# Mutating a nanobody against a YopX domain protein

The target is a YopX protein domain-containing protein from Bacillaceae.

Target sequence: MIRKGTYAKYNGKEYRFVDLDDGTVNLVSHNSEENGFIHYDNDIYIKHVNVDTLEETYIINPYAKYKGEIFGVSNAEDGKVLLATSDAELGESFQFNLVDKYFYSKKVDLIEVEIIEDILPYSID

Starting nanobody, numbered sequentially along the chain: QVQLVESGGGLVQAGGSLRLSCAASGRGFRLYDFGWFRQAPGKERDIVAAISDNGFVIYYADSVKGRFTISRDNAKNTVYLQMNSLKPEDTAVYYCNATGYLYDGLTTITSWGQGTQVTVSS

Predicted starting complex, target first:
Amino acid sequence: MIRKGTYAKYNGKEYRFVDLDDGTVNLVSHNSEENGFIHYDNDIYIKHVNVDTLEETYIINPYAKYKGEIFGVSNAEDGKVLLATSDAELGESFQFNLVDKYFYSKKVDLIEVEIIEDILPYSID
Amino acid sequence: QVQLVESGGGLVQAGGSLRLSCAASGRGFRLYDFGWFRQAPGKERDIVAAISDNGFVIYYADSVKGRFTISRDNAKNTVYLQMNSLKPEDTAVYYCNATGYLYDGLTTITSWGQGTQVTVSS
């Protein structure tokens, strides 16, 4: 999976988190053996913590370079990523499909793309 | 999760303009994709425009391209739909939605606003 969304340092380790907007967050892990994480669904484990226990918080906004062009990117199943554009000429020339009625998109293997990350501060005070 | 409130609808003459606003509550605004949808009486709710979480991917329905502009203001937690050159066929209830990811980072969940009426008279 690519890094996308909100991330924090907690006890010296980076976690993706979901902000609950009540002074708490749920940290997300895929490791069943981490202390204080409880099973949520499938291979997802969560830990509910106060925001004041987070050491740093930031947003990661990824883009994908694919065959010389820049696309929007999100995670997909089976280790793939979903490329997206609203540019019909670009989408058609790169053989994208209208998978979601209104975007041109294409599932590709992660190895086929270069991921470019924009990292922005995230305030949760 | 997120609460959405639309405003800015009303009655306008054909060829006129309106600006819809969708105010979002909470701190997670930057994480959401947003969309504007519309529903005329007896019709299905149709997409009008959408903007991705980082603003990089923007979509417009063919019927509104060149007339409508979606934008987001992360400082004000607000999404806008500027509607120009309005036509009677644009008459509908306009809804804002926000789409975020569940904990798996793959599955999406969508929240909807209450809607705002736009009526374009000929």

All structures and effects described here are computed predictions, and real binding may differ.

## 1. R30->I/G105->E

Q: Could R30->I/G105->E give the binder a tighter predicted hold on the target?

A: No, a far looser one, so the starting design remains the running best. Binder R30, in CDR1, rests against target I59 and hydrogen-bonds to the backbone of P121, a bond isoleucine's side chain cannot make. Binder G105, in CDR3, only grazes target M1, R16 and N75. The variant has no reliable placement, and either mutation could be responsible.

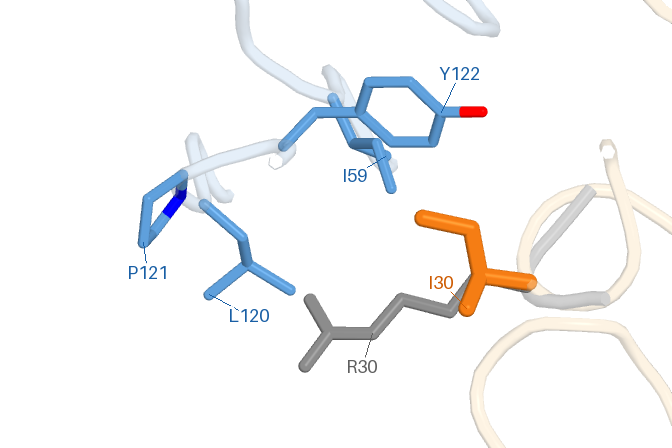
R30->I overlaid on the earlier pose, with the old side chain gray, the new one orange, and target I59, L120, P121 and Y122 blue. Dashes in these pictures mark polar contacts in a single prediction; the text follows the consensus of the predictions, so the two can differ.

## 2. R30->G/F56->L

Q: Is the target expected to be bound less tightly after R30->G/F56->L?

A: Yes, much less tightly. Glycine removes the binder's R30 side chain altogether. In CDR2, F56 lies against target Y63, I70 and F71, a hydrophobic patch that the smaller leucine may cover less well. No convincing complex emerges.

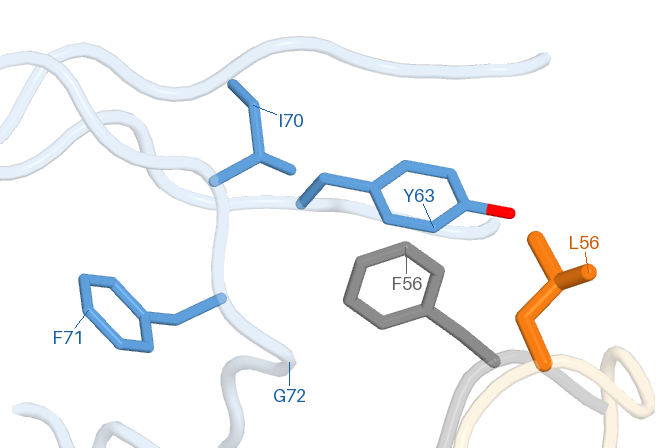
F56->L overlaid on the earlier pose, beside target Y63, I70, F71 and G72.

## 3. G105->E/T107->I

Q: I'm deciding whether to order the G105->E/T107->I variant. Is it predicted to bind better or worse than the running best?

A: Better, and it becomes the running best. In CDR3, E105 makes no lasting contact, while I107 brushes target Y40, which threonine did not. The larger change is a shift in pose. Binder R30 trades target I59 and P121 for a salt bridge with D118 and contact with L120. Binder R27 gains target Y122, and binder N54 leaves target N61.

The new salt bridge may contribute to the gain. Since E105 is tolerated here, R30->I looks the likelier cause of the loss in variant 1.

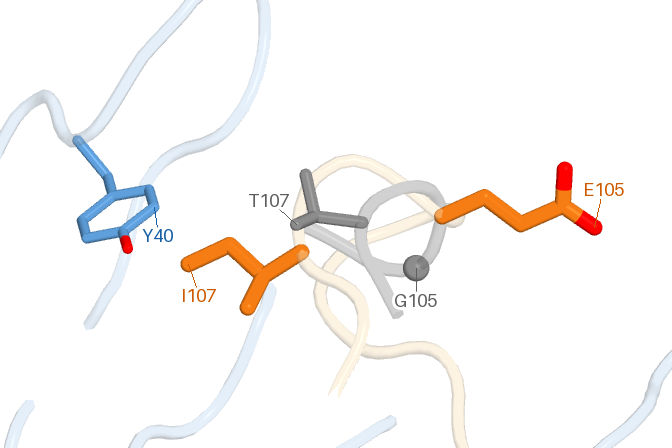
G105->E/T107->I near target Y40, with the old binder overlaid on the new pose.

## 4. D53->Q/D104->V

Q: Does D53->Q/D104->V weaken predicted binding?

A: Yes, severely. Binder D53, in CDR2, forms a salt bridge with target K4. Binder D104, in CDR3, forms one with target R16 and hydrogen-bonds to H30. Neutral glutamine and valine cannot replace these charge pairs, which plausibly explains why the model finds no dependable pose.

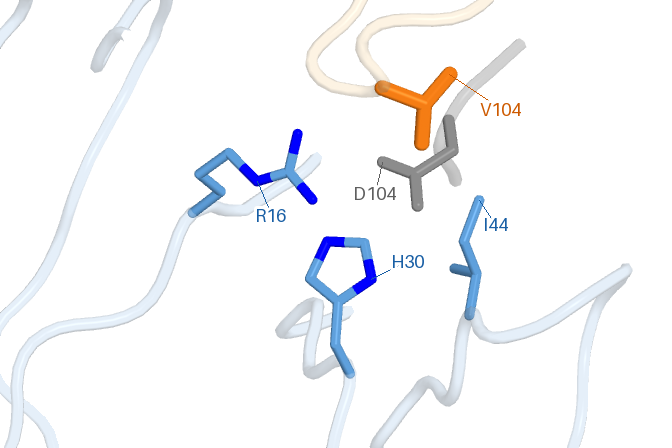
D104->V beside target R16, H30 and I44.

## 5. L31->P/Y103->R

Q: Could L31->P/Y103->R tighten the modelled hold on the target?

A: No, it loosens greatly. Binder L31, in CDR1, sits against target G5, T6 and I59, and proline would shorten that reach and constrain the loop. Binder Y103, in CDR3, nestles among target V18, V28, Y40, I44 and I46 and hydrogen-bonds to N26. Such greasy surroundings probably suit a charged arginine poorly. The variant's position on the target is left uncertain.

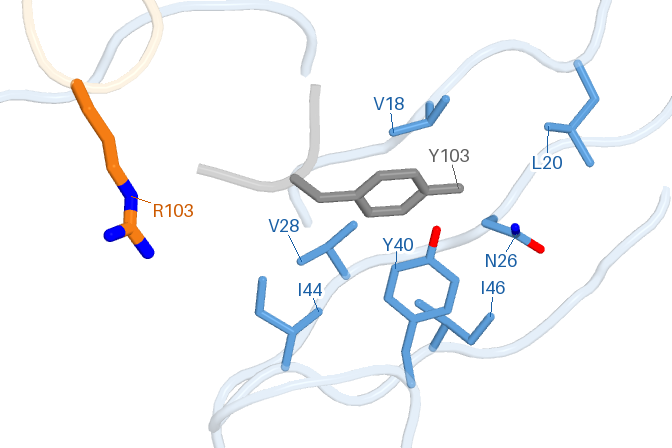
Y103->R overlaid on the earlier pose, among target V18, N26, V28, Y40, I44 and I46.

## 6. R27->L/R30->N

Q: Will the target be bound less tightly, in the model, after R27->L/R30->N?

A: Yes, far less tightly. In CDR1, R27 forms salt bridges with target D19 and D21 and lies along Y122 and I124. Binder R30 pairs with target D118, hydrogen-bonds to N61 and touches L120. Both replacements are shorter and uncharged, so the loop presumably loses its grip on these acids, and no trustworthy pose remains.

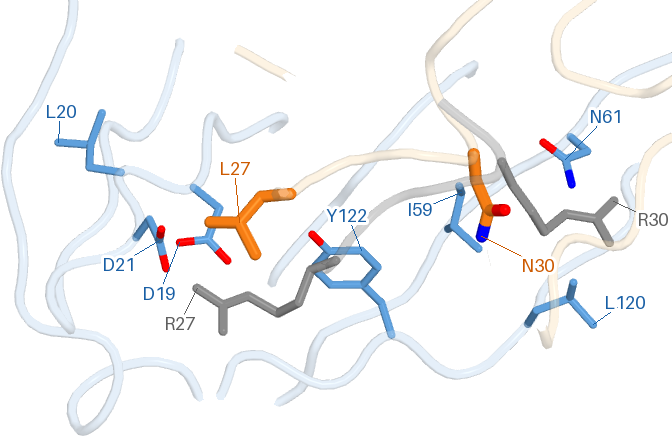
R27->L/R30->N near target D19, D21, N61, L120 and Y122.

## 7. G100->K/Y101->K

Q: I'm considering the G100->K/Y101->K variant. Should I expect better or worse binding than from the running best?

A: Better; predicted binding improves, and both lysines are carried forward. The contacts do not explain it. Neither CDR3 position touches the target steadily before or after, and the one new encounter puts binder D104 near the like-charged target D43. Added positive charge may suit this acidic target from a distance, or the loop's preferred shape may change.

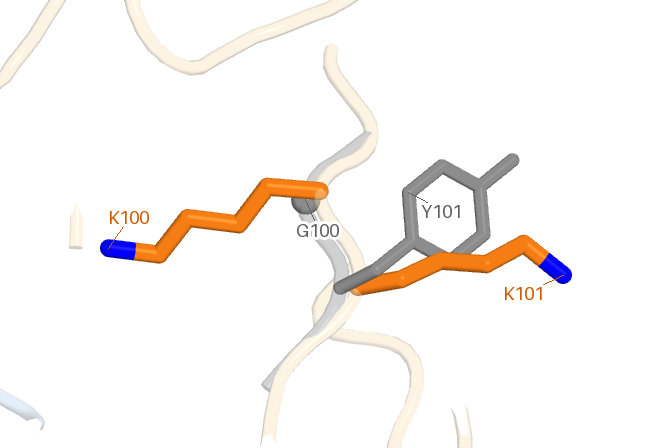
G100->K/Y101->K, with no target residue close enough to be drawn.

## 8. L102->M/Y103->F

Q: Does L102->M/Y103->F weaken binding in the prediction?

A: Yes, sharply, although both mutations look conservative. Binder L102, in CDR3, touches target V18, and methionine is also hydrophobic. Phenylalanine keeps the ring of binder Y103 but lacks the hydroxyl that can hydrogen-bond to target N26. That loss may be why the variant has no settled pose, though the methionine cannot be cleared.

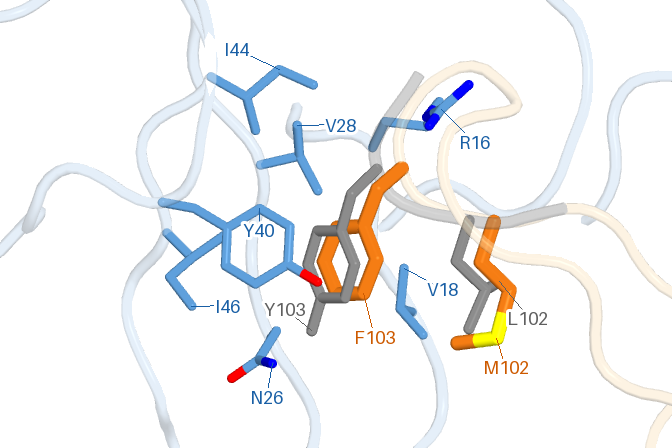
L102->M/Y103->F beside target V18, N26, V28, Y40, I44 and I46.

## 9. G28->T/L102->V

Q: Could G28->T/L102->V give the binder a tighter computed hold?

A: No, a looser hold. In CDR1, G28 only skims target Y122, whereas threonine presses against it. Binder V102 keeps the contact with target V18, and elsewhere binder K65 loses target Y102. These small changes give no clear cause, but the loop may need glycine's backbone freedom at position 28.

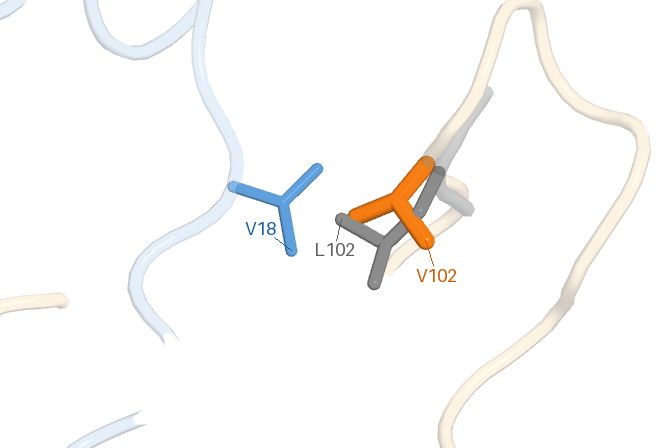
L102->V beside target V18.

## 10. D53->N/Y103->M

Q: Is the target predicted to be bound less tightly after D53->N/Y103->M?

A: Yes, by a wide margin. Asparagine keeps the shape of binder D53 but not the charge that pairs with target K4. Methionine keeps binder position 103 hydrophobic but has neither a ring to lay against target V18, V28 and Y40 nor a hydroxyl for N26. Either loss could explain why the binder cannot be placed reliably.

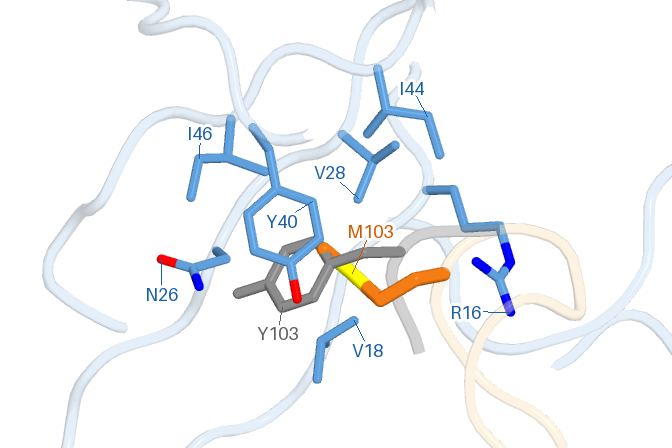
Y103->M among target V18, N26, V28, Y40, I44 and I46.

## 11. F56->K/Y59->F

Q: I'm weighing an order for F56->K/Y59->F. Is its predicted binding better or worse than that of the running best?

A: Much worse. Binder F56 covers target Y63, I70, F71 and G72, and its backbone hydrogen-bonds to S86. Lysine keeps only Y63. Further along CDR2, F59 gains target Y102, where tyrosine had no lasting contact. CDR1 also slips, with R27 losing target Y122 and L31 losing target G5. A charged side chain on the hydrophobic patch seems the likelier problem.

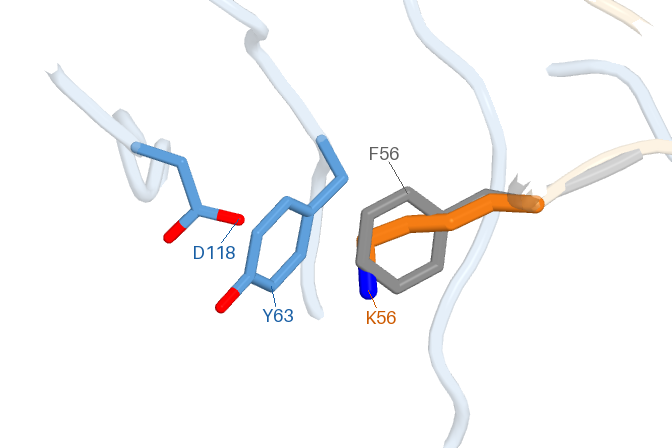
F56->K near target Y63 and D118, with the old binder overlaid on the new pose.

## 12. Y103->W/I107->F

Q: Does Y103->W/I107->F weaken modelled binding?

A: Yes, greatly. Tryptophan is bulkier than binder Y103 and places its hydrogen-bond donor differently, so it may fit poorly between target V18, N26 and Y40. Phenylalanine adds more bulk where binder I107 only just reaches target Y40. With no credible pose to inspect, crowding is only a guess.

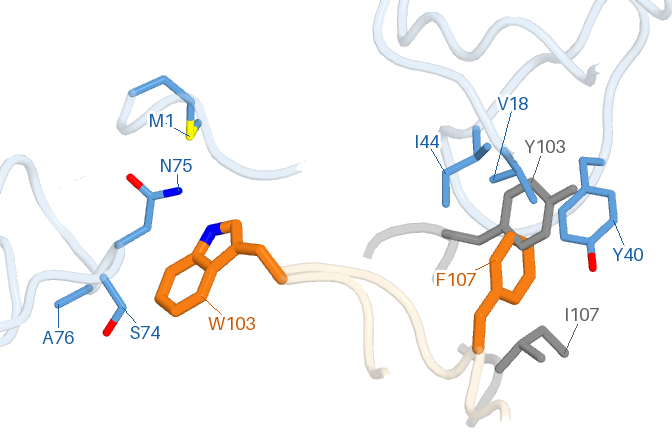
Y103->W/I107->F overlaid on the earlier pose, near target V18, Y40, I44, N75 and A76.

## 13. I58->L/L102->A

Q: Could I58->L/L102->A give the binder a tighter predicted hold on the target?

A: Yes, a tighter hold, making this the running best. In CDR2, L58 keeps the backbone hydrogen bond to target S86 and now also fits snugly against that residue. Binder A102 still touches target V18, so a large side chain seems unnecessary there.

Binder D104 also moves away from target D43, which may ease repulsion. These changes come despite binder D62 losing a salt bridge to target K101 and binder Y103 losing target I44. Neither mutation can be credited alone.

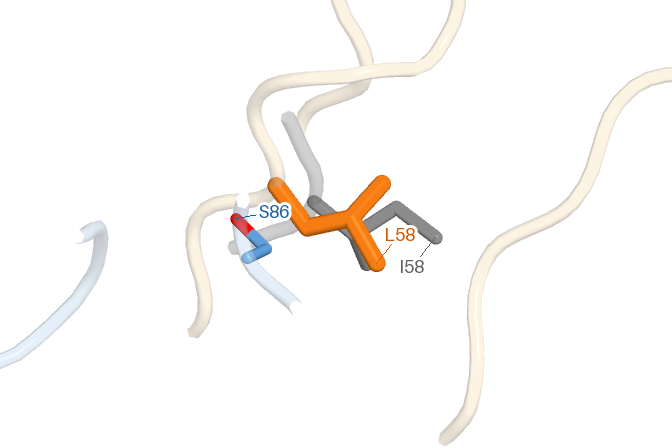
I58->L beside target S86.

## 14. F56->L/L106->F

Q: Will the predicted grip on the target be less tight after F56->L/L106->F?

A: Yes, less tight. Binder L56 keeps the backbone bond to target S86 and the contact with F71, but exchanges I70 and G72 for Y63. In CDR3, L106 lies against target Y40, D41 and I44, and phenylalanine exchanges Y40 for N42. Both swaps may give a poorer hydrophobic fit. Binder D62 regains its salt bridge to target K101 and binder V57 reaches target A84, without making up the difference.

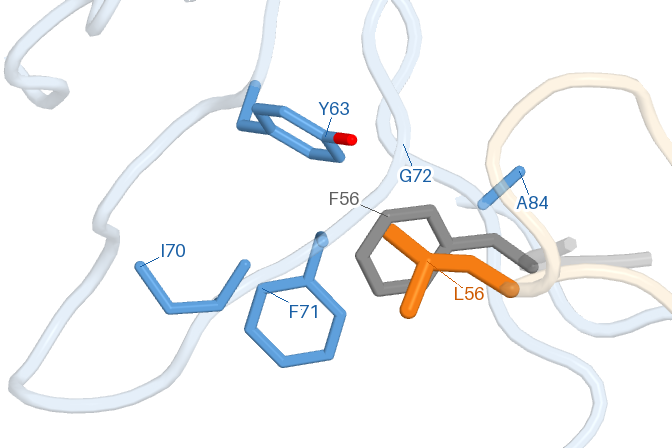
F56->L beside target Y63, I70, F71, G72 and A84.

## 15. R27->L/D104->G

Q: I'm deciding whether to order R27->L/D104->G. Is it expected to bind better or worse than the running best?

A: Worse; predicted binding drops steeply. Leucine cannot make binder R27's salt bridges to target D19 and D21, and glycine erases binder D104's links to target R16 and H30. The model no longer settles on a pose, as in variants 4 and 6, which suggests that these charge pairs help anchor the binder.

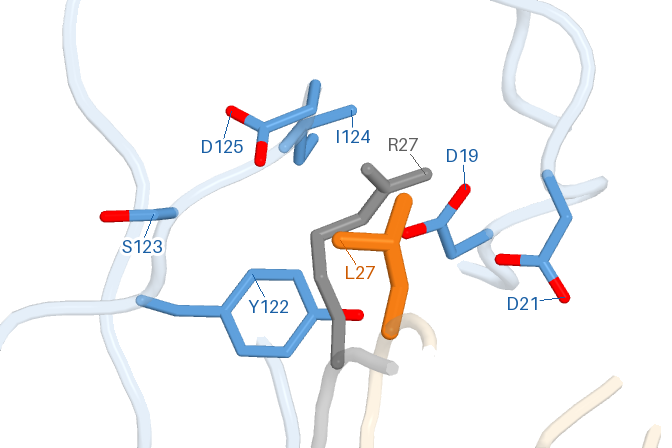
R27->L near target D19, D21, Y122 and I124.

## 16. G28->F/F56->P

Q: Does G28->F/F56->P weaken computed binding?

A: Yes, heavily. Binder F28 reaches target I59, Y122 and S123, far more than glycine does, but neighbouring R27 loses Y122. Binder P56 leaves target I70, F71 and G72 for A84 and T85. Proline has no backbone NH, and position 56 loses its hydrogen bond to target S86. Binder L58 loses its own bond to S86 while V57 gains one, suggesting that CDR2 slips out of register.

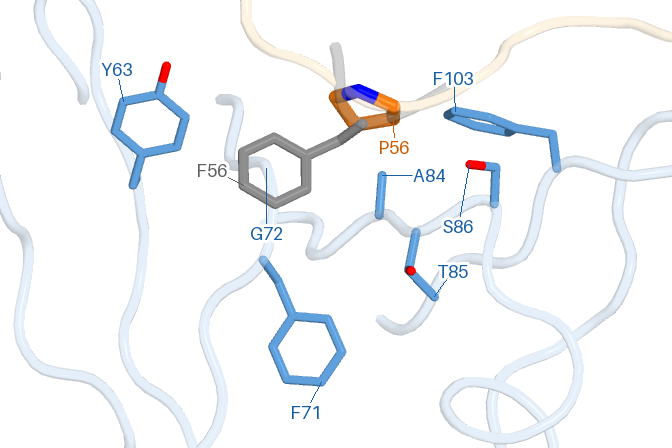
F56->P near target F71, G72, A84, T85 and S86.

## 17. G28->S/V57->I

Q: Could G28->S/V57->I tighten the binder's expected hold?

A: No, it is far looser. Binder S28 rests against target Y122. In CDR2, I57 keeps target F103 but trades Y102 for A84, and binder F56 gains a backbone hydrogen bond to target S86. The contacts do not account for so large a drop. Every variant that replaces G28 loses, which hints that the loop needs glycine, though that mutation is never tested alone.

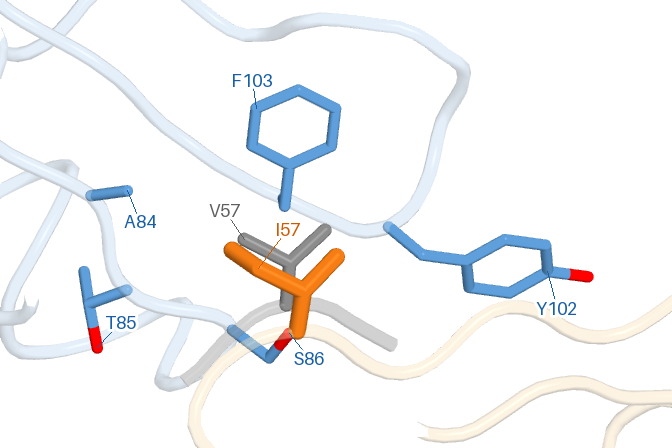
V57->I near target A84, T85, S86, Y102 and F103.

## What this target wants from a binder

The best design is variant 13, which carries I58->L/G100->K/Y101->K/L102->A/G105->E/T107->I. It is predicted to bind far better than the starting design, and its interface is modelled with confidence.

Final sequence: QVQLVESGGGLVQAGGSLRLSCAASGRGFRLYDFGWFRQAPGKERDIVAAISDNGFVLYYADSVKGRFTISRDNAKNTVYLQMNSLKPEDTAVYYCNATKKAYDELITITSWGQGTQVTVSS

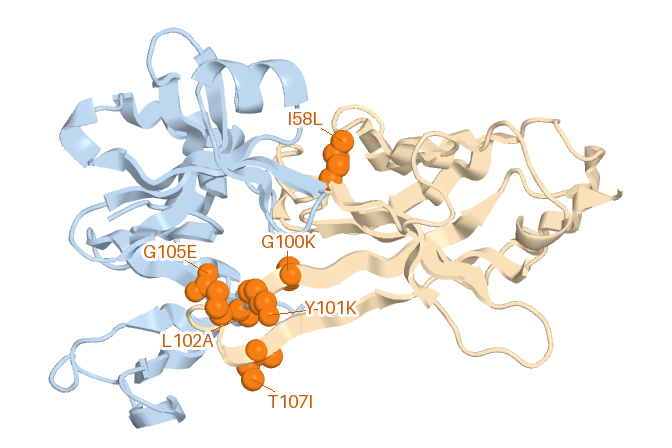
The final complex, with the target pale blue, the binder pale orange and the side chains that differ from the start as orange spheres.

Because mutations come in pairs, each position's role is an inference. In CDR1, the predictions favor long, positive side chains: R27 for target D19 and D21, and R30 for target D118. They also favor keeping a flexible G28 and a hydrophobic L31 against target G5, T6 and I59.

In CDR2, they favor an acidic D53 for target K4 and an aromatic F56 on target I70, F71 and G72. The backbone at binder positions 56 and 58 hydrogen-bonds to target S86, while a compact V57 meets target Y102 and F103.

In CDR3, they favor tyrosine at 103, with its ring among target V18, V28, Y40 and I46 and a hydrogen bond to N26. Beside it, an acidic D104 pairs with target R16, and an aliphatic L106 lies against target Y40 and I44.

The predictions argue against neutralizing the salt bridges, putting charge or proline on the hydrophobic patches, or replacing Y103 even with another aromatic residue. The gains all come from mutations at the edges of the interface or outside it, with these central residues left in place.